The target was a bacterial Mut7-C RNase domain-containing protein, with the sequence: MTGMAAASAVRLIVDGNLGRLARWLRALGCDAAIHEGRADRHMLRRAFLENRIAVTKSRSLAARPFRGRLILITADRWDEQLAEAAAALELSFDDRAILGRCLDCNETLSEVKKIAVEGLVPAYIFETQAAFRSCGRCGRIFWAGSHAEKMLRVMRSRIPSRLP

The starting design was a 68-residue helical minibinder: NEEEDDEIEALIEAIMELAEELGDRQIGSMAYSFQVSGLFAEMGTPEEREAERRRARAFLRELRRRLQ

Backbone model:
Amino acid sequence: MTGMAAASAVRLIVDGNLGRLARWLRALGCDAAIHEGRADRHMLRRAFLENRIAVTKSRSLAARPFRGRLILITADRWDEQLAEAAAALELSFDDRAILGRCLDCNETLSEVKKIAVEGLVPAYIFETQAAFRSCGRCGRIFWAGSHAEKMLRVMRSRIPSRLP
Amino acid sequence: NEEEDDEIEALIEAIMELAEELGDRQIGSMAYSFQVSGLFAEMGTPEEREAERRRARAFLRELRRRLQ
Repeated sequence: MTGMAAASAVRLIVDGNLGRLARWLRALGCDAAIHEGRADRHMLRRAFLENRIAVTKSRSLAARPFRGRLILITADRWDEQLAEAAAALELSFDDRAILGRCLDCNETLSEVKKIAVEGLVPAYIFETQAAFRSCGRCGRIFWAGSHAEKMLRVMRSRIPSRLP
Repeated sequence: NEEEDDEIEALIEAIMELAEELGDRQIGSMAYSFQVSGLFAEMGTPEEREAERRRARAFLRELRRRLQ
């Protein structure tokens, strides 16, 4: 009974040239660290030490011996790259994981009480949104509103032909 | 749509940069909301993408005014 991997259980280290892909993976709930600088042996060592799947466009890096798992991205368009990654990971979309990570810090967002965010978000957002989360690293406040459900609908309808 | 998506991404990058420079918590949170809405725009209709570009440009102009 092997199934698709839940996004929240996936840990990645992503080539710096794939920053847009990494942000998309974070939006889906994946723990996606970004390797700054060149995709090299240091990136693979980090992948091993941190128990992360390496994601890179570098064919030369993919040819190196590596005891962990590596996904080679060949497409140039972000949506095709996401489809490649999702297929290789056998990724399942989990509505609870959508937008649950800070797109910049890669930290899991924590729920915060609405009363605690008064004055920290624009008044019209405070007045119209019921649920808020914060990033423990950068302190910024996030609200998903209807975006999470819309993102799931669009992802399932627009990219299903590129997923197994 | 690649050229349109690249413009939205560039606008969001500029917004993030100026928001960081300003350091204001509300502005920072709004900048991150544009990262989220920008993802939607990349998958949306042409009308939704254009609306997002307009919103992003307007916010970017506001941030530039605050830095003067």

The target site combined a nonpolar patch around Trp24, Leu103 and Met151, a strand and loop bearing Phe142 and Trp143, and a basic rim including Arg20, Arg23, Arg140 and Lys150. The binder's second helix supplied most contacts. All structures and binding effects here are computed estimates, still awaiting experimental confirmation. Substitutions were made in the current lead, initially the starting design, and the contact partners named are target residues.

The first mutant changed tyrosine 32 to aspartate and glycine 44 to tryptophan. Tyr32 had packed against Cys102, Arg140 and Phe142, while Gly44 had no stable partner. The pair was predicted to destabilize the complex greatly, and no reliable pose emerged. Losing the ring or crowding a loop could each be responsible.

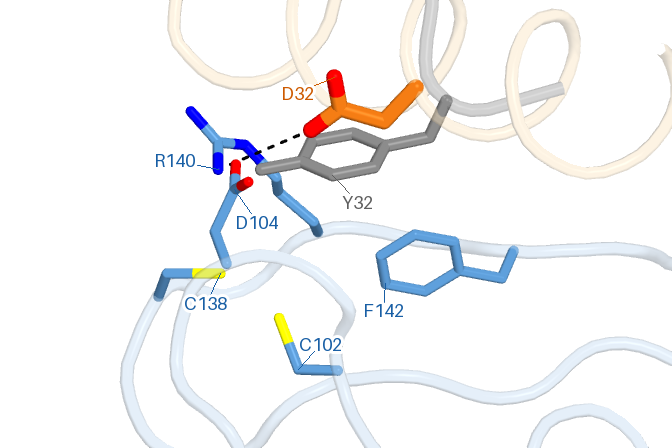
Tyrosine 32 to aspartate near Cys102, Arg140 and Phe142, with the old side chain gray, the new one orange and target residues blue. These views use one predicted model apiece and draw its polar contacts as dashes; the text goes by what most predictions agree on, which may be fewer bonds.

Arginine 25 to tyrosine was combined with glutamine 26 to serine. Both original residues touched Leu120, and Gln26 also contacted Val121 and hydrogen-bonded to the Gly119 backbone. The modelled interaction got weaker. The pose was uncertain, but serine may have been too short to cover this loop.

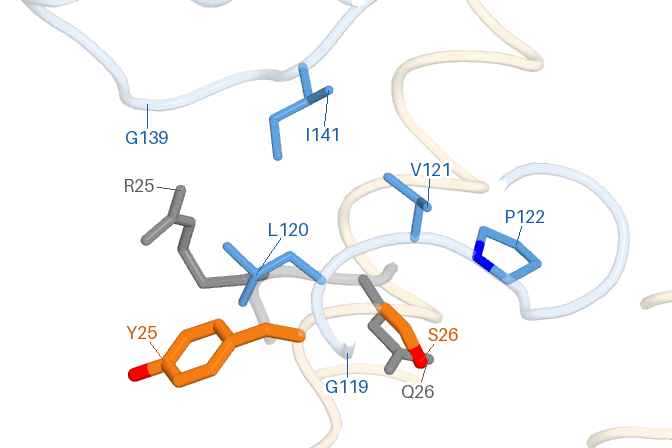
Arginine 25 to tyrosine and glutamine 26 to serine near Gly119, Leu120 and Val121.

Next came glutamate 20 to proline and glutamine 35 to leucine. Glu20 had grazed Arg140, and Gln35 had hydrogen-bonded to Asp104. This mutant came out far behind in the prediction, without a dependable pose. Proline, lacking a backbone amide hydrogen, plausibly disrupted the binder's first helix.

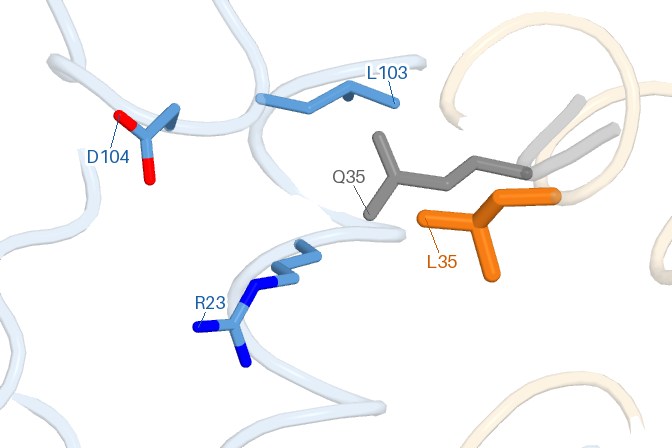
Glutamine 35 to leucine near Arg23, Leu103 and Asp104.

Tyrosine 32 to tryptophan enlarged the ring lying against Phe142, while glutamate 48 to lysine altered a salt-bridge partner of Lys150. The result was a poorer predicted binder whose placement was unresolved. Added bulk and repulsion between lysines were both possible causes.

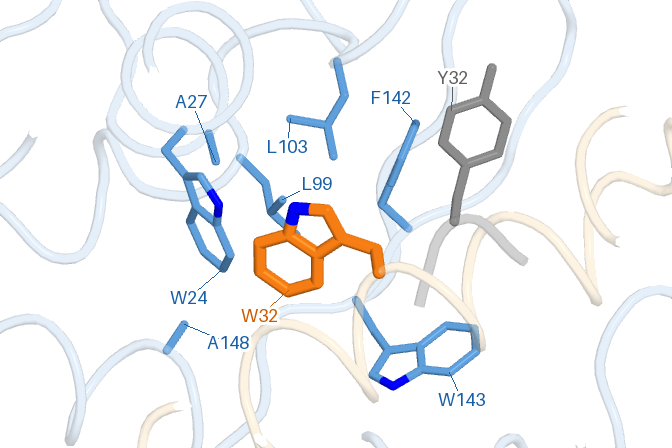
Tyrosine 32 to tryptophan, shown with Trp24, Leu103 and Phe142.

Glutamine 26 to leucine, at the Gly119 loop, accompanied methionine 43 to tyrosine, where the methionine had rested on Trp24 and Val154. The prediction put this mutant behind and gave no trustworthy pose. A rigid ring may have fitted poorly in the space Met43 had occupied.

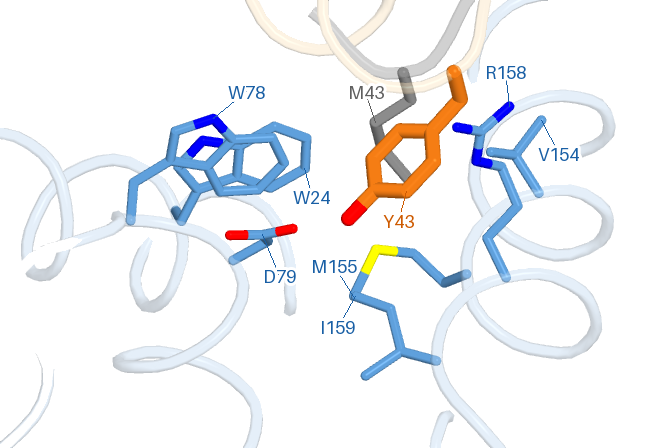
Methionine 43 to tyrosine, overlaid on the earlier pose, near Trp24, Val154 and Met155.

Another mutant carried methionine 30 to serine and phenylalanine 40 to threonine. Met30 had contacted Pro122 and Trp143, and Phe40 had contacted His147, Lys150 and Met151. The modelled interaction weakened, and the pose became uncertain. Introducing two small polar residues together may have cost too much nonpolar contact.

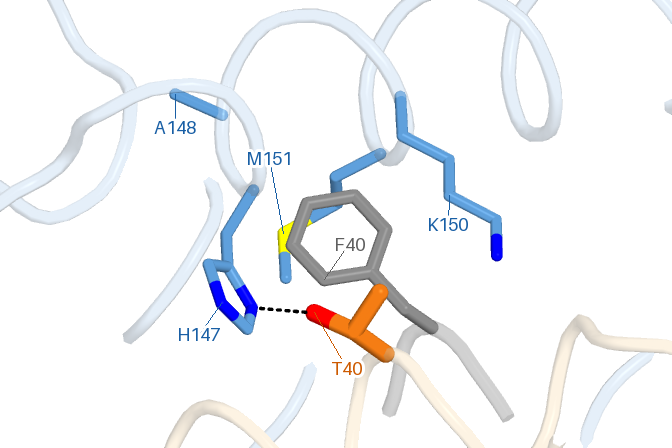
Phenylalanine 40 to threonine near His147, Lys150 and Met151.

Glutamate 2 to aspartate shortened a residue that only brushed Arg77. Predicted binding was essentially unchanged, and the lead was retained. Asp2 formed a salt bridge with Arg77, but such pairs at exposed helix ends probably contribute little.

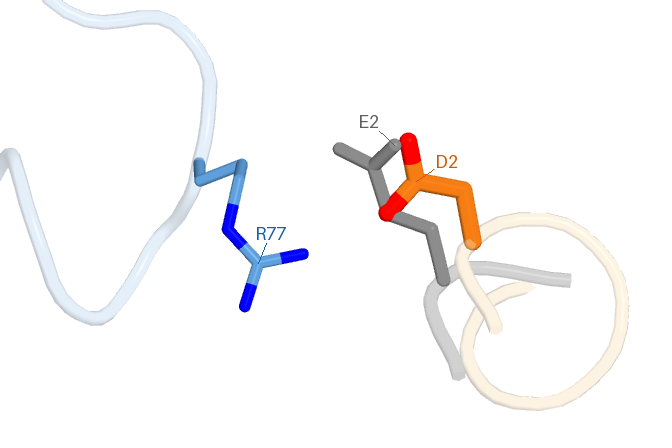
Glutamate 2 to aspartate beside Arg77.

Leucine 39 to asparagine was paired with glutamate 42 to tyrosine. Leu39 had packed on Trp24, Leu103 and Met151, while Glu42 had bridged to Arg20, hydrogen-bonded to Trp24 and touched Trp78. A large destabilization was predicted, with no credible pose. Placing a polar amide against the nonpolar patch was a likely cost.

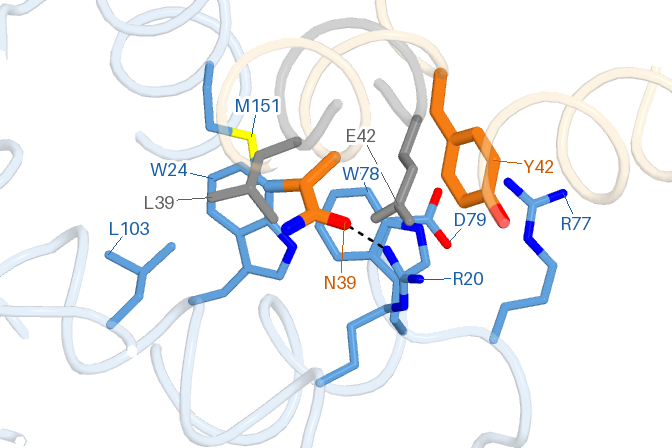
Leucine 39 to asparagine and glutamate 42 to tyrosine near Arg20, Trp24 and Leu103.

Tyrosine 32 to phenylalanine removed the hydroxyl from the ring beside Cys102, and glutamate 42 to proline replaced an Arg20 partner. This proved a poorer predicted binder, again lacking a settled pose. Proline probably distorted the main binding helix, obscuring any role of the hydroxyl.

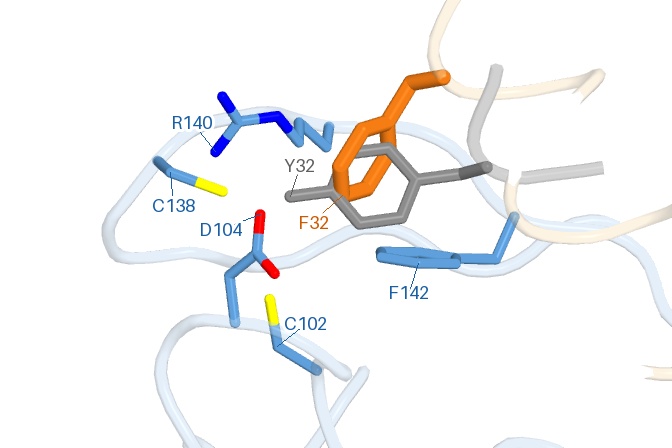
Tyrosine 32 to phenylalanine near Cys102, Arg140 and Phe142.

Glutamate 20 to aspartate, at the fringe near Arg140, came with leucine 39 to methionine on the Trp24 patch. The pair was predicted to stabilize the complex, and this mutant became the current lead. Asp20 formed a salt bridge with Arg140, while Met39 kept Trp24 and Leu103 and exchanged Met151 for Ala27. The binder's Tyr32 gained Leu103, although its Glu42 lost Arg20. Charge pairing or methionine's flexibility could explain the gain.

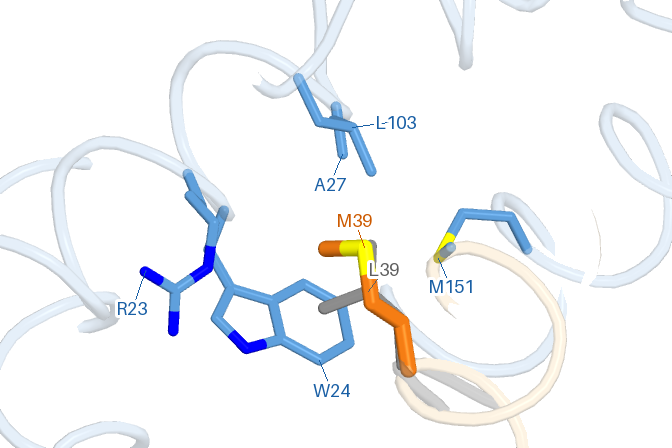
Leucine 39 to methionine near Trp24, Ala27 and Leu103.

Glutamine 35 to methionine replaced a residue that now touched Leu103 as well as bonding to Asp104. The modelled interaction got stronger, and the substitution was kept. Met35 packed on Arg23 and Leu103, and the binder's Glu42 regained Arg20. Nonpolar packing apparently outweighed the lost hydrogen bond.

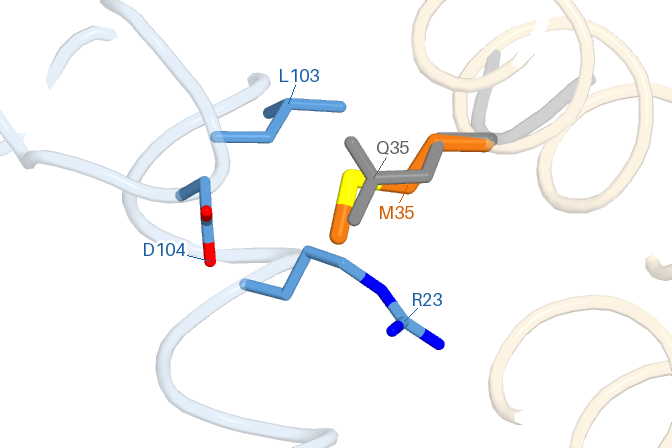
Glutamine 35 to methionine near Arg23, Leu103 and Asp104.

Glutamine 26 to lysine was then joined with methionine 43 to leucine. Gln26 had bonded to Gly119 and lain along Leu120 to Pro122. Met43 had touched Trp24, Met151, Val154 and Met155, with a backbone hydrogen bond to Arg158. The mutant came out ahead in the prediction and took over as lead. Lys26 retained only Leu120, while Leu43 packed on Trp24, Lys150, Met151 and Val154. Several contacts disappeared, so the interface did not readily explain the gain.

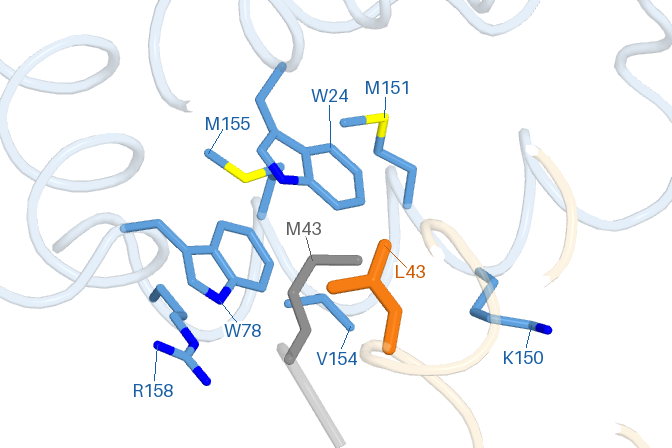
Methionine 43 to leucine near Trp24, Met151 and Val154.

Serine 37 to aspartate and arginine 55 to tryptophan followed. Ser37 had skimmed Tyr124, Ile125 and Trp143, and Arg55 had rested on Tyr124. The predicted interaction became much weaker. Asp37 hydrogen-bonded to His147, but Trp55 found no lasting partner. Burying a charge near nonpolar groups, or losing the Tyr124 contact, may have been costly.

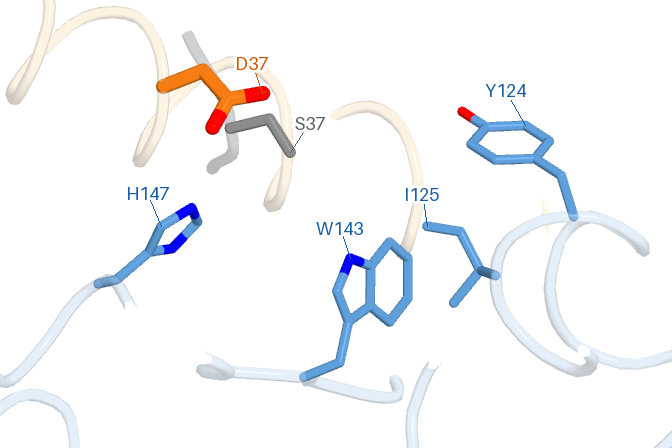
Serine 37 to aspartate near Tyr124, Trp143 and His147.

Arginine 25 to glutamate and lysine 26 to proline altered neighbors that touched Leu120, the arginine only lightly. This was a far poorer predicted binder, with no reliable placement. Charge reversal or backbone strain may have unsettled the start of the binding helix.

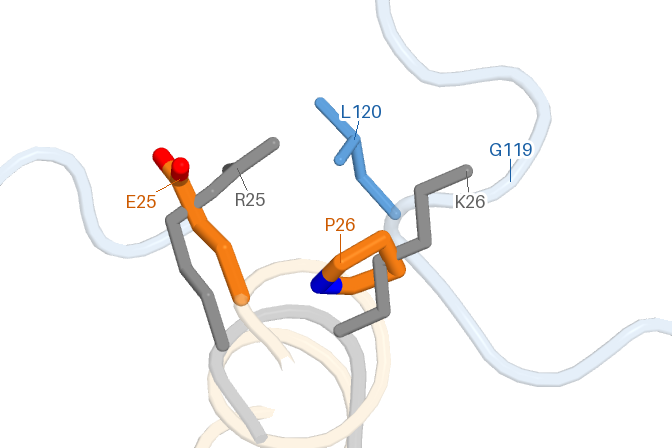
Arginine 25 to glutamate and lysine 26 to proline near Gly119 and Leu120.

Arginine 25 to proline changed the same light Leu120 contact on its own. It was predicted to destabilize the complex. Pro25 still grazed Leu120, and the binder's Met30 and Tyr32 even gained contacts, leaving the loss unexplained by the interface.

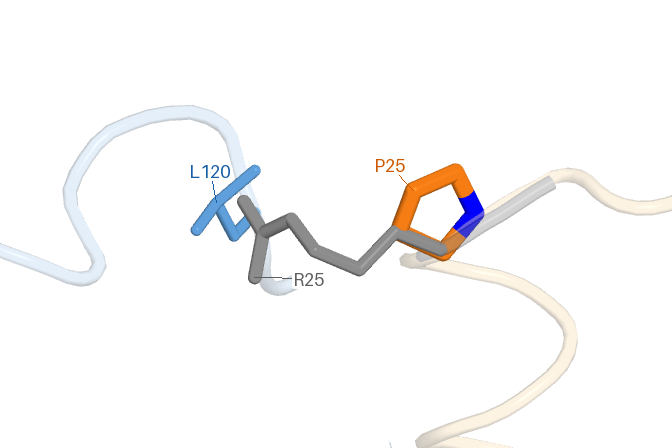
Arginine 25 to proline beside Leu120, with the old binder overlaid on the new pose.

Arginine 53 to isoleucine affected a third-helix residue with no persistent target partner. The prediction scarcely moved, so the lead stood. Ile53 likewise stayed clear of the target, which probably explained the indifference.

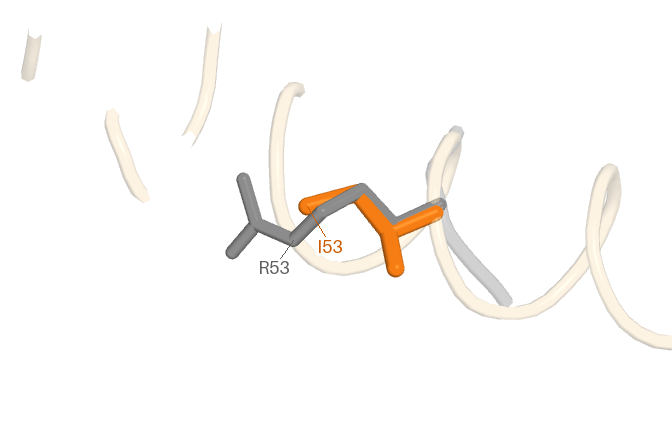
Arginine 53 to isoleucine, with the old binder overlaid on the new pose and no target residue close enough to draw.

Serine 29 to asparagine enlarged a residue that packed on Leu120 and hydrogen-bonded to its backbone. The mutant fell behind in the prediction. Asn29 lost the bond and merely brushed Leu120, Gly139, Arg140 and Ile141, suggesting that a compact hydroxyl suited this space better.

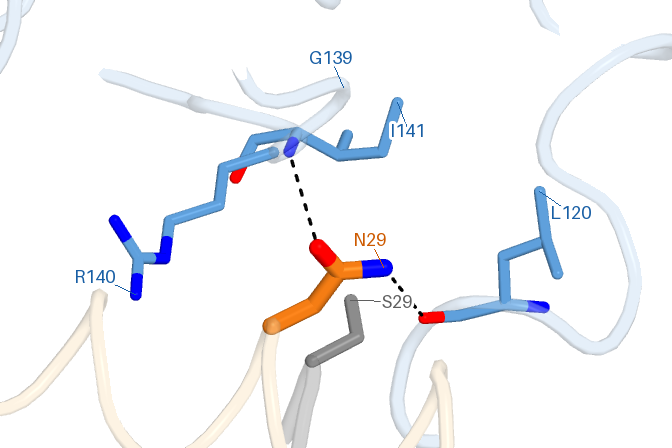
Serine 29 to asparagine near Leu120, Gly139, Arg140 and Ile141.

Glutamate 9 to leucine and arginine 55 to proline replaced a salt-bridge partner of Arg20 and a packing partner of Tyr124, respectively. The modelled interaction weakened sharply. Leu9 touched Arg20 without pairing its charge, and Pro55 lost Tyr124. Either loss, or a kink in the binder's third helix, could have been responsible.

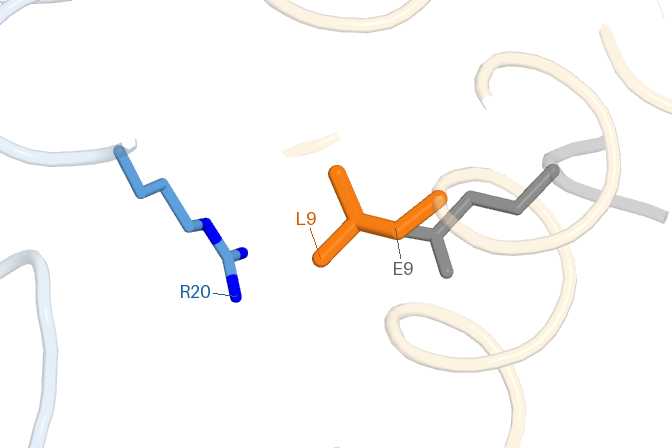
Glutamate 9 to leucine beside Arg20.

Phenylalanine 40 to alanine was combined with glutamate 42 to methionine. Phe40 had by then contacted Trp24, Leu99, His147 and Met151, while Glu42 bridged to Arg20 and touched Trp78. This was a better predicted binder and became the lead. Ala40 touched only His147, and Met42 packed on Trp24. Elsewhere, the binder gained hydrogen bonds from Asp5 to Trp78 and from Tyr32 to the Leu103 backbone. Removing the ring may have let the helix settle, or methionine may have suited Trp24 better.

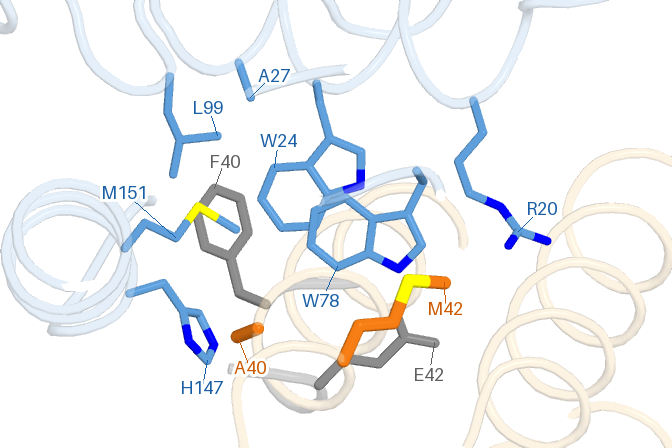
Phenylalanine 40 to alanine and glutamate 42 to methionine near Arg20, Trp24 and His147.

That mutant was the best overall, far ahead of the starting design in the prediction and with a confidently modelled interface. It carried the new binder residues Asp20, Lys26, Met35, Met39, Ala40, Met42 and Leu43, in the sequence: NEEEDDEIEALIEAIMELADELGDRKIGSMAYSFMVSGMAAMLGTPEEREAERRRARAFLRELRRRLQ

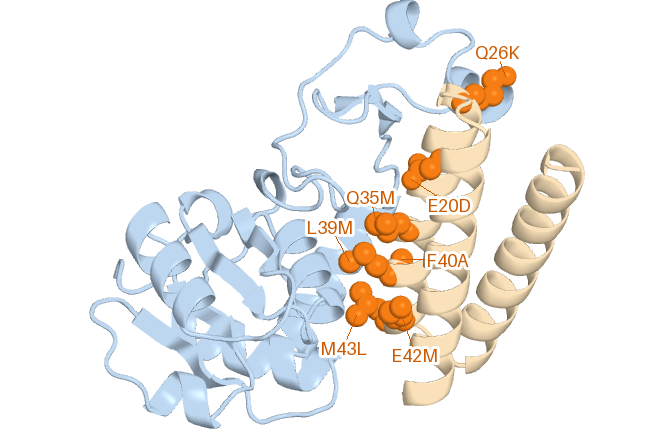
The final complex, with the target pale blue, the binder pale orange and side chains differing from the start as orange spheres.

For this target, the predictions favored a helix presenting nonpolar, nonaromatic side chains at binder positions 35, 39, 42 and 43, covering the target's Trp24, Leu103, Met151 and the stem of Arg23. Among the retained substitutions, only methionine at 35 was tested alone. Alanine sufficed at 40 alongside methionine at 42. The favored design kept a small hydroxyl at 29 near the target backbone and tyrosine at 32 against Phe142, although the tyrosine was never varied separately. Acidic binder residues at 6, 9, 20 and 48 matched the target's Arg20, Arg23, Arg140 and Lys150.

The predictions disfavored proline in the binder's helices and asparagine at 29. With less certainty, because the substitutions came in pairs, they also argued against a polar residue at 39, aspartate at 32 or 37, lysine at 48, and giving up glutamate at 9 or arginine at 55.